Interviewer: The site is a patch of greasy strand residues bordered by acidic, polar and aromatic side chains. How does one binder satisfy both the oil and the charge?

Designer: By burying hydrophobic side chains over the patch and placing polar or charged partners around its rim. The risk is a misplaced charge, or bulk that pushes the rest away.

Interviewer: The target is the putative mRNA interferase YoeB from an Acidobacteriota bacterium, and the binder is a nanobody. Here are the starting sequences.

Target: MSHKNTLSFNHNTQKDPVFQPEFKDDLKYWVKTDRKTAVRVFRLIESVMRDPYQGMGKPVILKSLGSAILSRRITQEHRLVYVVVNDQIVFAQARYLY
Starting nanobody: QVQLVESGGGLVQAGGSLRLSCAASGFTGKFNFNYWYRQAPGKEREWVAAIIGSLGITRYADSVKGRFTISRDNAKNTVYLQMNSLKPEDTAVYYCNVPLRRSPDDRGNYWGQGTQVTVSA

Designer: Residues are numbered sequentially along each chain. Everything here, structures and outcomes alike, is computed by a structure prediction model, not measured, and real binding may differ. A mutant becomes the parent only if its predicted binding improves.

Interviewer: The first mutant carries P99K and D106G, both in CDR3. What do the old residues do?

Designer: Pro99 packs against the target's Leu65, while Asp106 makes no steady contact. The double mutant is expected to enhance affinity, so it becomes the parent. Lys99 now lies against the target's Tyr98, and Gly106 still touches nothing. Lysine's longer chain may help, but the two mutations aren't separated.

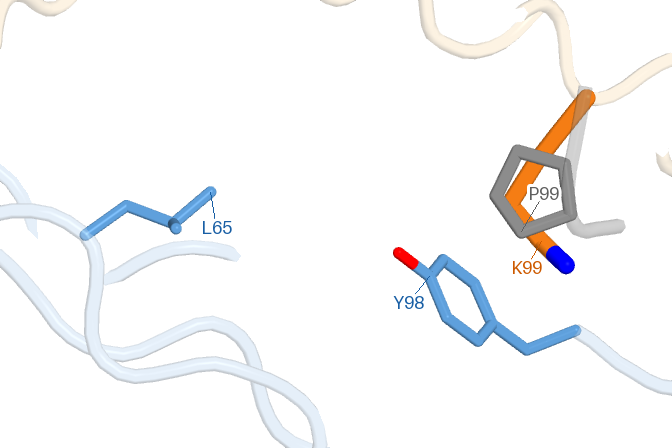
P99K beside the target's Leu65 and Tyr98, with the old side chain in gray, the new one in orange and target residues in blue. These views use one predicted model apiece and draw its polar contacts as dashes; the text counts only contacts that most of the models share.

Interviewer: Now N32D in CDR1 with R102K in CDR3?

Designer: Asn32 hydrogen-bonds to the target's Gln93; Arg102 makes only slight contact with Tyr96. Predicted binding is reduced. Asp32 loses the Gln93 bond and sits near Glu22, another negative charge, so repulsion is a plausible cause. Lys102 touches Tyr96 as lightly as arginine did.

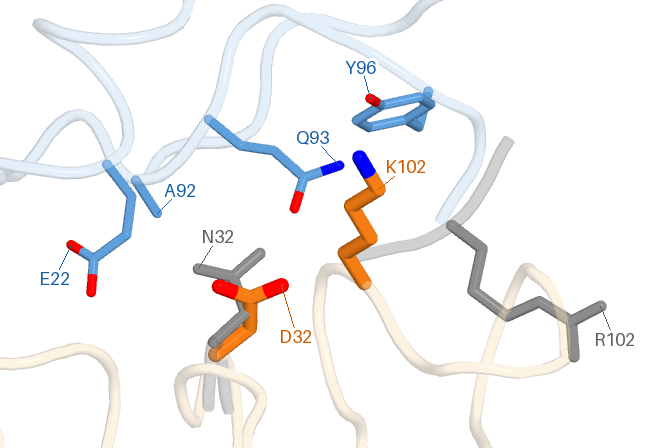
N32D and R102K near the target's Glu22, Ala92, Gln93 and Tyr96.

Interviewer: Next, Y35Q in CDR1 and I52M in CDR2.

Designer: Tyr35 packs on the target's Lys63 and Ile69 and hydrogen-bonds to Tyr98. Ile52 packs on Val83. With both changed, the nanobody is less likely to bind, by the model. Gln35 reaches the backbone of Leu65 but gives up Tyr98, whereas Met52 keeps Val83. The loss at position 35 is the likelier cause, though not a proven one.

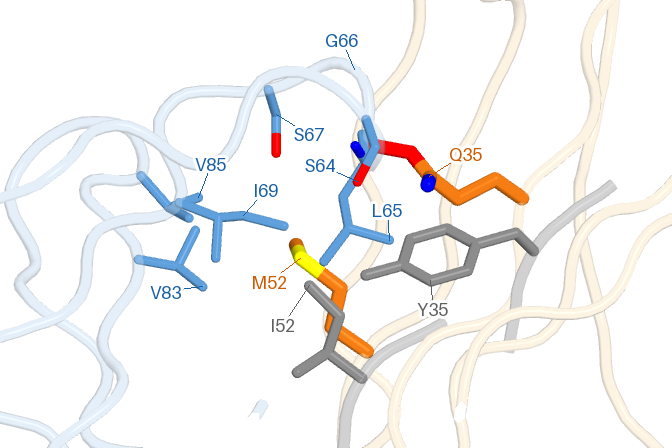
Y35Q and I52M near the target's Leu65, Ile69 and Val83.

Interviewer: What about R101F and P104N, both in CDR3?

Designer: Arg101 forms a salt bridge with the target's Asp26 and packs on Tyr96, although Arg95, a like charge, is close. Pro104 packs on Glu77. This mutant is expected to reduce affinity sharply: the model can't settle it on the target. Phenylalanine can't replace arginine's charge opposite Asp26, which may matter most; the contacts don't reveal what P104N contributes.

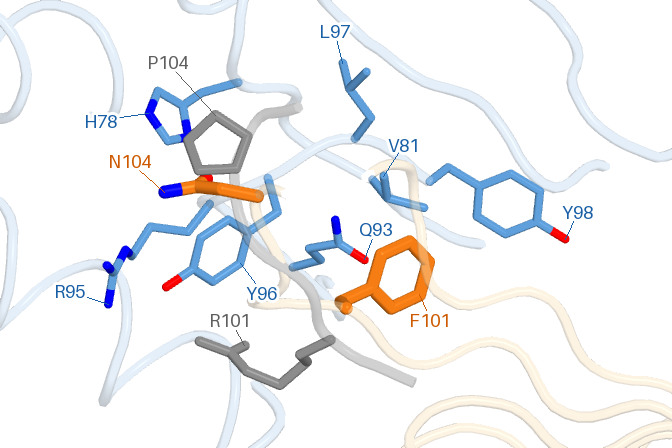
R101F and P104N laid onto the earlier design's pose, near the target's Gln93, Arg95 and Tyr96.

Interviewer: Suppose Arg101 becomes polar instead, R101Q, alongside N32M?

Designer: The parent still has Arg101 on Asp26 and Asn32 bonded to Gln93. Predicted binding is reduced. Gln101 bonds to the backbone of Ala92, and neighboring Arg102 takes over the salt bridge to Asp26. Met32 packs on Glu22, a poor match of greasy against charged, which may explain part of the loss.

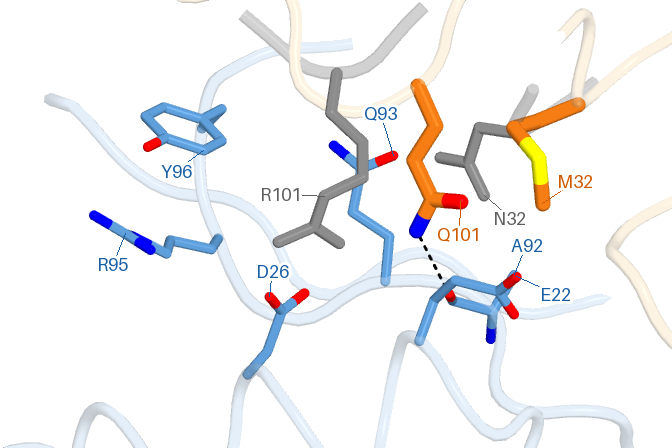
R101Q and N32M near the target's Glu22, Asp26, Ala92 and Gln93.

Interviewer: S54Y in CDR2, with S103T in CDR3?

Designer: Ser54 bonds through its backbone to the target's Gln20 and Glu22, and through its side chain to Glu22. Ser103 lies only lightly near Tyr96. By the model, the mutant is much less likely to bind. Tyr54 keeps the Gln20 bond and packs on Pro21, but both Glu22 bonds disappear; Thr103 has no steady contact. Tyrosine's bulk is a reasonable suspect.

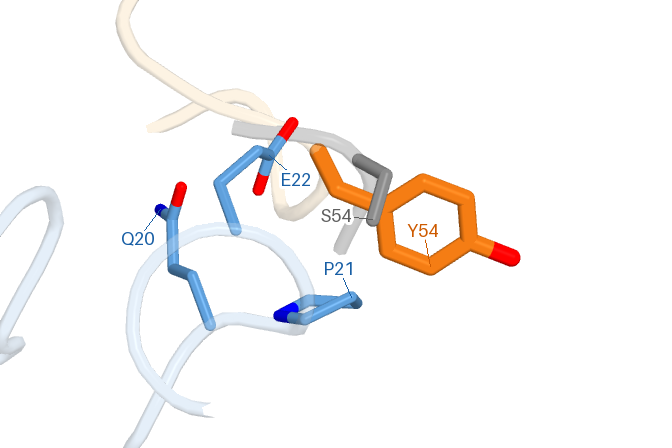
S54Y near the target's Gln20, Pro21 and Glu22.

Interviewer: Then F33Y in CDR1 with I52E in CDR2.

Designer: Phe33 packs on the target's Val81, Ala92 and Tyr98, and Ile52 on Val83. Predicted binding is strongly reduced, with no reliable placement. Glu52 would put a negative charge against a valine, a likely reason for the failure. This pairing can't tell us whether Tyr33 is good or bad.

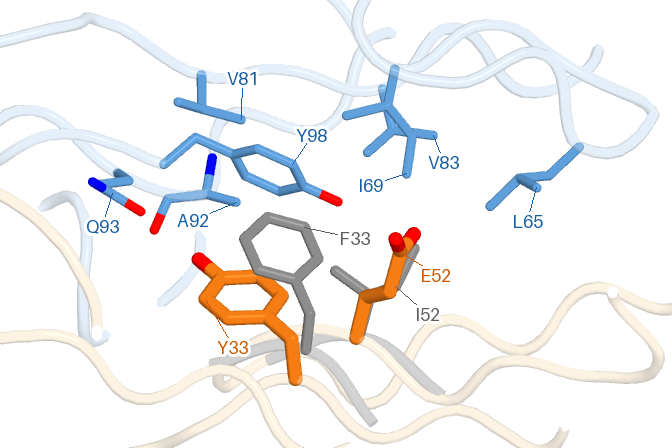
F33Y and I52E laid onto the earlier design's pose, near the target's Val81, Val83, Ala92 and Gln93.

Interviewer: Could a larger aromatic work in CDR1? Y35W comes with S54R in CDR2.

Designer: Tyr35 still holds Lys63, Ile69 and Tyr98, and Ser54 its bonds to Gln20 and Glu22. The pair is expected to reduce affinity. Trp35 packs on Leu65 and Ile69 without the Tyr98 bond. Arg54 keeps the backbone bonds, but its side chain packs on Pro21 instead of bonding to Glu22. Losing those two side-chain bonds may be the cost.

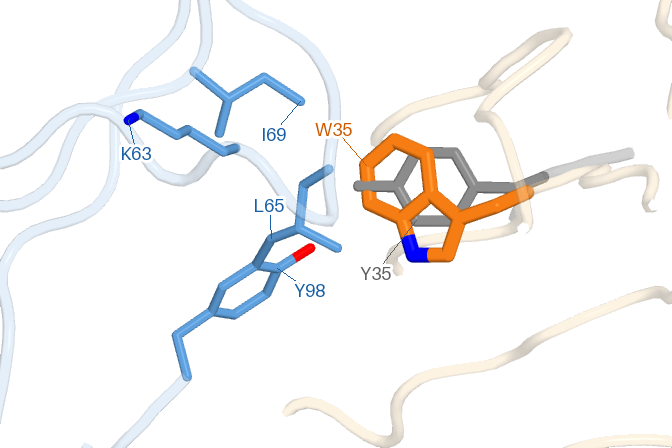
Y35W near the target's Lys63, Leu65, Ile69 and Tyr98.

Interviewer: F33R and R101S move a positive charge from CDR3 to CDR1.

Designer: That takes Phe33 off Val81, Ala92 and Tyr98, and Arg101 off Asp26. The effect is a large drop in predicted binding, and again no dependable pose. The likely trouble is charge where the target is greasy and none where it is acidic, though the two can't be weighed separately.

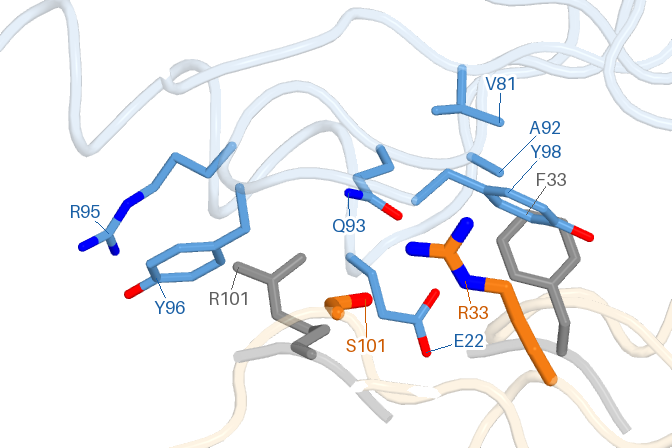
F33R and R101S laid onto the earlier design's pose, near the target's Glu22, Val81, Ala92 and Gln93.

Interviewer: Two CDR2 mutations next: G53W and I57L.

Designer: Gly53 only brushes Gln20 and Glu22, while Ile57 packs on Val90. Together the changes make binding much less likely, by the model. Trp53 finds no steady contact, Leu57 moves to Val85, and Tyr35 loses its bond to Tyr98. Tryptophan's size may disturb the fit, but I57L isn't cleared.

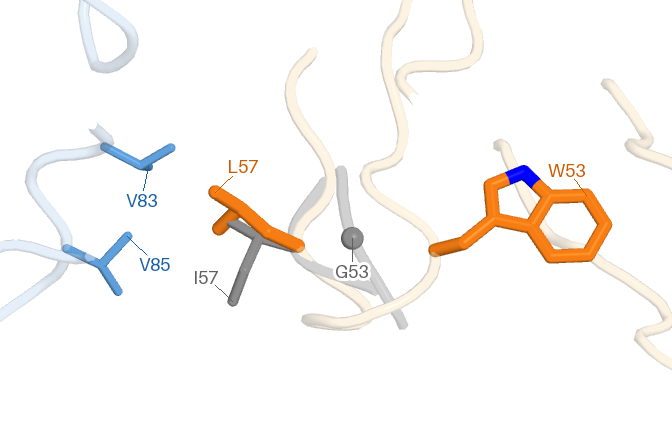
I57L and G53W, with the old binder laid onto the new pose, near the target's Val83 and Val85.

Interviewer: And I57F with R101M?

Designer: The starting contacts are Ile57 on Val90 and Arg101 on Asp26. Affinity is expected to fall heavily, and the whole nanobody shifts. Phe57 spreads over Val18, Gln88 and Val90; Met101 packs on Val81, leaving Arg102 to pair with Asp26. Phenylalanine's extra bulk could drive the shift, but so could the loss of Arg101.

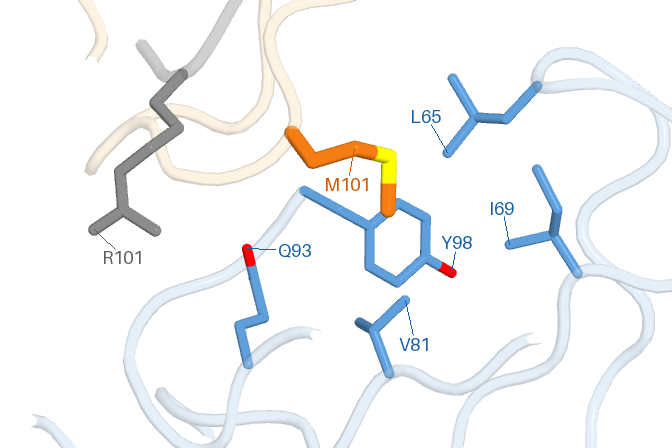
R101M, with the old binder laid onto the new pose, near the target's Ile69, Val81, Gln93 and Tyr98.

Interviewer: F33Y returns, this time with F31S, also in CDR1.

Designer: Phe31 makes slight contact with Glu22, and Phe33 covers Val81, Ala92 and Tyr98. Here predicted binding is greatly improved, and this mutant becomes the parent. Tyr33 keeps all three packing contacts and adds a hydrogen bond to Gln93; Ser31 packs on Glu22. A ring that is also polar seems to suit this spot, though F31S may share the credit.

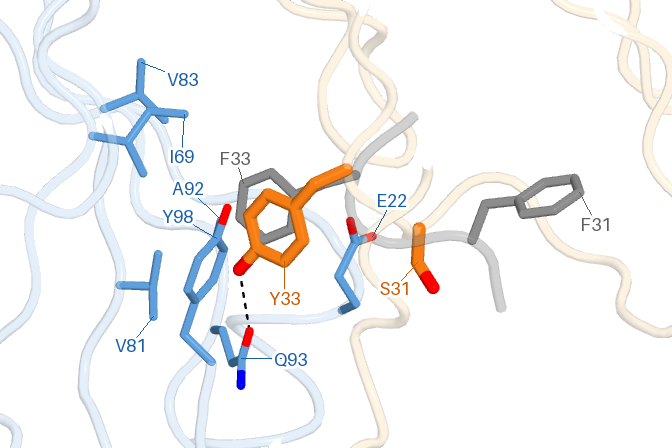
F33Y and F31S near the target's Glu22, Val81, Ala92 and Gln93.

Interviewer: From that parent, S31N and R101K?

Designer: Ser31 rests on Glu22. Arg101 is now busier: its side chain pairs with Asp26 and bonds to the backbone of Glu22, while its own backbone bonds to Gln93. Predicted binding is essentially unchanged, so the parent stays. Asn31 still packs on Glu22, and Lys101 keeps the salt bridge, which probably explains the tolerance.

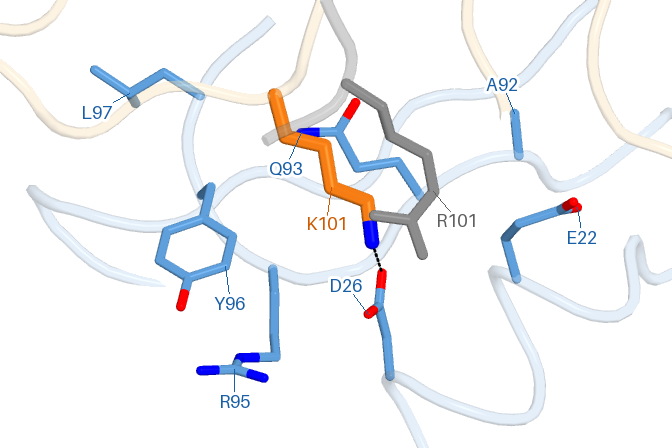
R101K near the target's Glu22, Asp26, Gln93 and Tyr96.

Interviewer: R101K again, now with Y35I?

Designer: Tyr35 holds its hydrogen bond to Tyr98, and Arg101 has the contacts just described. This combination is less likely to bind, by the model. Lys101 again keeps Asp26, but Ile35 packs on Leu65 and can't make a side-chain hydrogen bond. That points toward Y35I, without proving it.

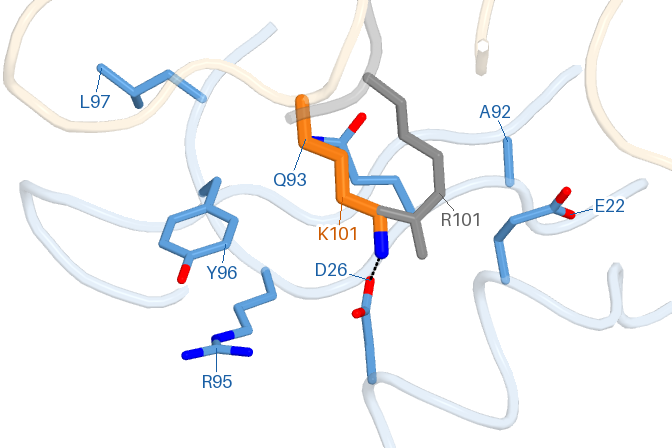
R101K near the target's Glu22, Asp26, Gln93 and Tyr96.

Interviewer: I52P and I57S both alter CDR2.

Designer: Ile52 bonds through its backbone to Gln20 and packs on Ile69 and Val83; Ile57 packs on Val90. The mutant is expected to reduce affinity severely, and the model finds no trustworthy placement. Serine offers little greasy surface for Val90, and proline is smaller than isoleucine, so lost hydrophobic cover is a fair inference.

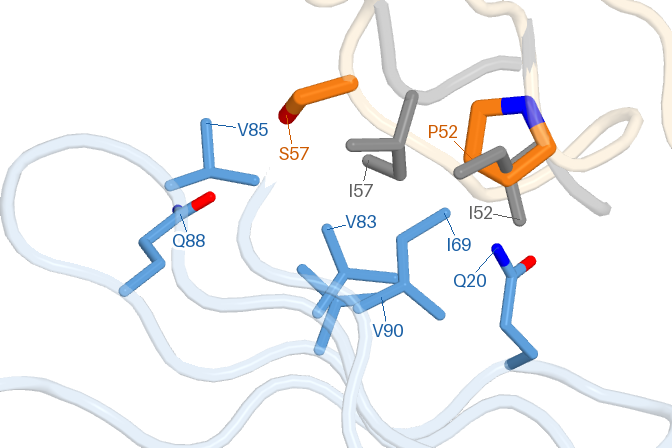
I52P and I57S laid onto the earlier design's pose, near the target's Gln20, Ile69, Val83 and Val90.

Interviewer: Y33W in CDR1 and L55F in CDR2 both add bulk.

Designer: Tyr33 has its packing and its Gln93 bond; Leu55 packs on Gln20 and Pro21 and bonds through its backbone to Gln20. Predicted binding is far lower. Trp33 keeps the packing but not the Gln93 bond. Phe55 even gains Val18 and Phe19, so more contact doesn't mean a better prediction. The lost bond may contribute.

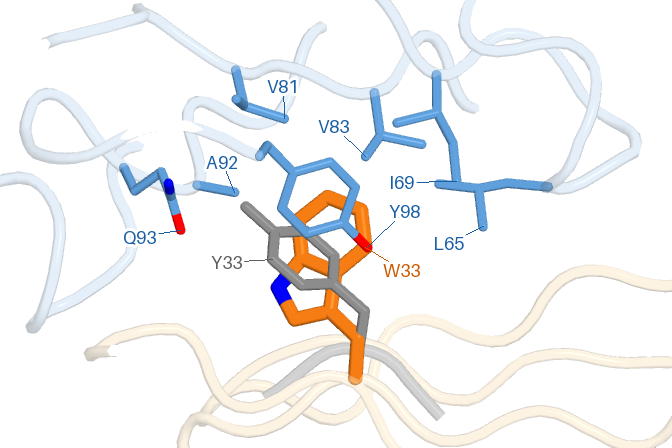
Y33W near the target's Val81, Ala92, Gln93 and Tyr98.

Interviewer: Y33F with K99L?

Designer: Besides Tyr33's contacts, this removes Lys99, whose side chain bonds to the backbone of Tyr98. A large loss of affinity is expected. Phe33 still packs on the valines and Leu99 on Tyr98, yet both side-chain hydrogen bonds are gone. Missing polarity is the likely theme, shared between the two.

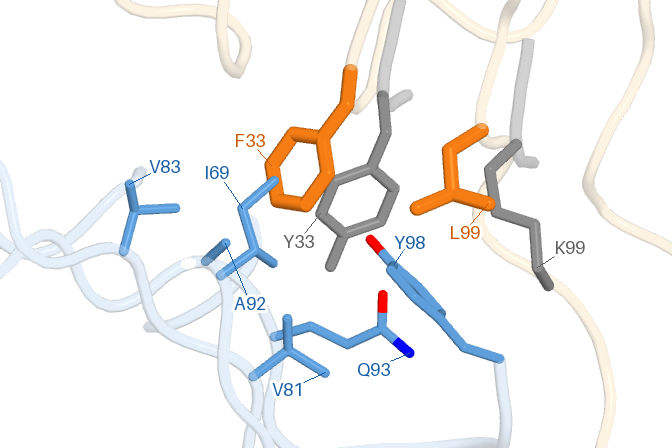
Y33F and K99L near the target's Val81, Ala92, Gln93 and Tyr98.

Interviewer: And Y33Q with R101G?

Designer: Tyr33's ring and Arg101's charge both go. Binding becomes far less likely, by the model, which can't position the mutant with any certainty. Glutamine is polar but has no ring to cover the greasy patch, and glycine has no charge for Asp26. Either could be responsible.

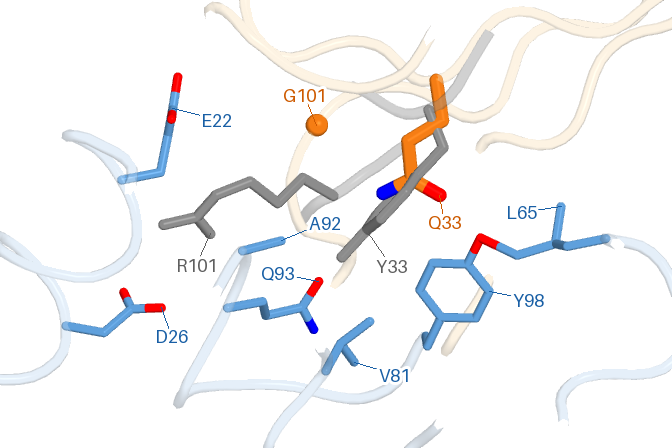
R101G and Y33Q near the target's Glu22, Asp26, Val81 and Gln93.

Interviewer: Which design stands at the end?

Designer: The parent with P99K, D106G, F31S and F33Y, whose predicted binding is much improved over the start.

Final nanobody: QVQLVESGGGLVQAGGSLRLSCAASGFTGKSNYNYWYRQAPGKEREWVAAIIGSLGITRYADSVKGRFTISRDNAKNTVYLQMNSLKPEDTAVYYCNVKLRRSPDGRGNYWGQGTQVTVSA

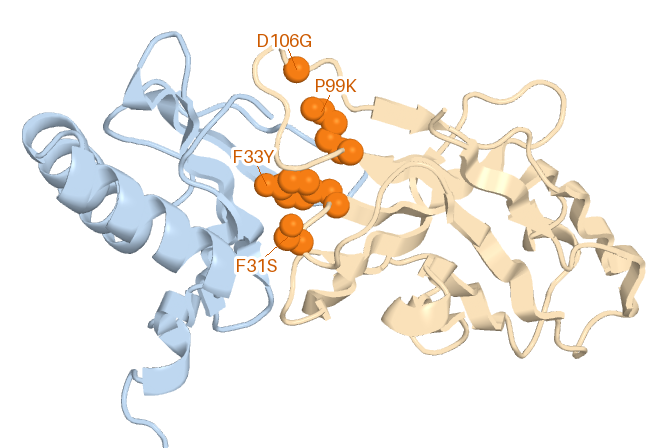
The whole final complex, with the target in pale blue, the binder in pale orange and the changed side chains as orange spheres.

Interviewer: So what does this target want from a binder?

Designer: The predictions favor an aromatic ring with a polar group at position 33, covering Val81 and Ala92 while bonding to Gln93. Phenylalanine, tryptophan, glutamine and arginine all appear in weaker mutants, though always with a second mutation. Position 35 favors tyrosine, since glutamine, tryptophan and isoleucine each lose the Tyr98 bond.

Position 101 wants a positive charge facing Asp26: lysine passes in one pairing, while every uncharged replacement sits in a weaker mutant. In CDR2, isoleucine is the safest choice at 52 and 57, against the valines, and a small serine at 54 suits Glu22. Lysine at 99 looks useful beside Tyr98, but no mutant isolates it.

Interviewer: And what should be avoided?

Designer: Negative charge near Glu22 or against the valines, and extra bulk in CDR2, even when it adds contacts. Most of these mutations were tested in pairs, so they are leads to separate one at a time, not settled rules.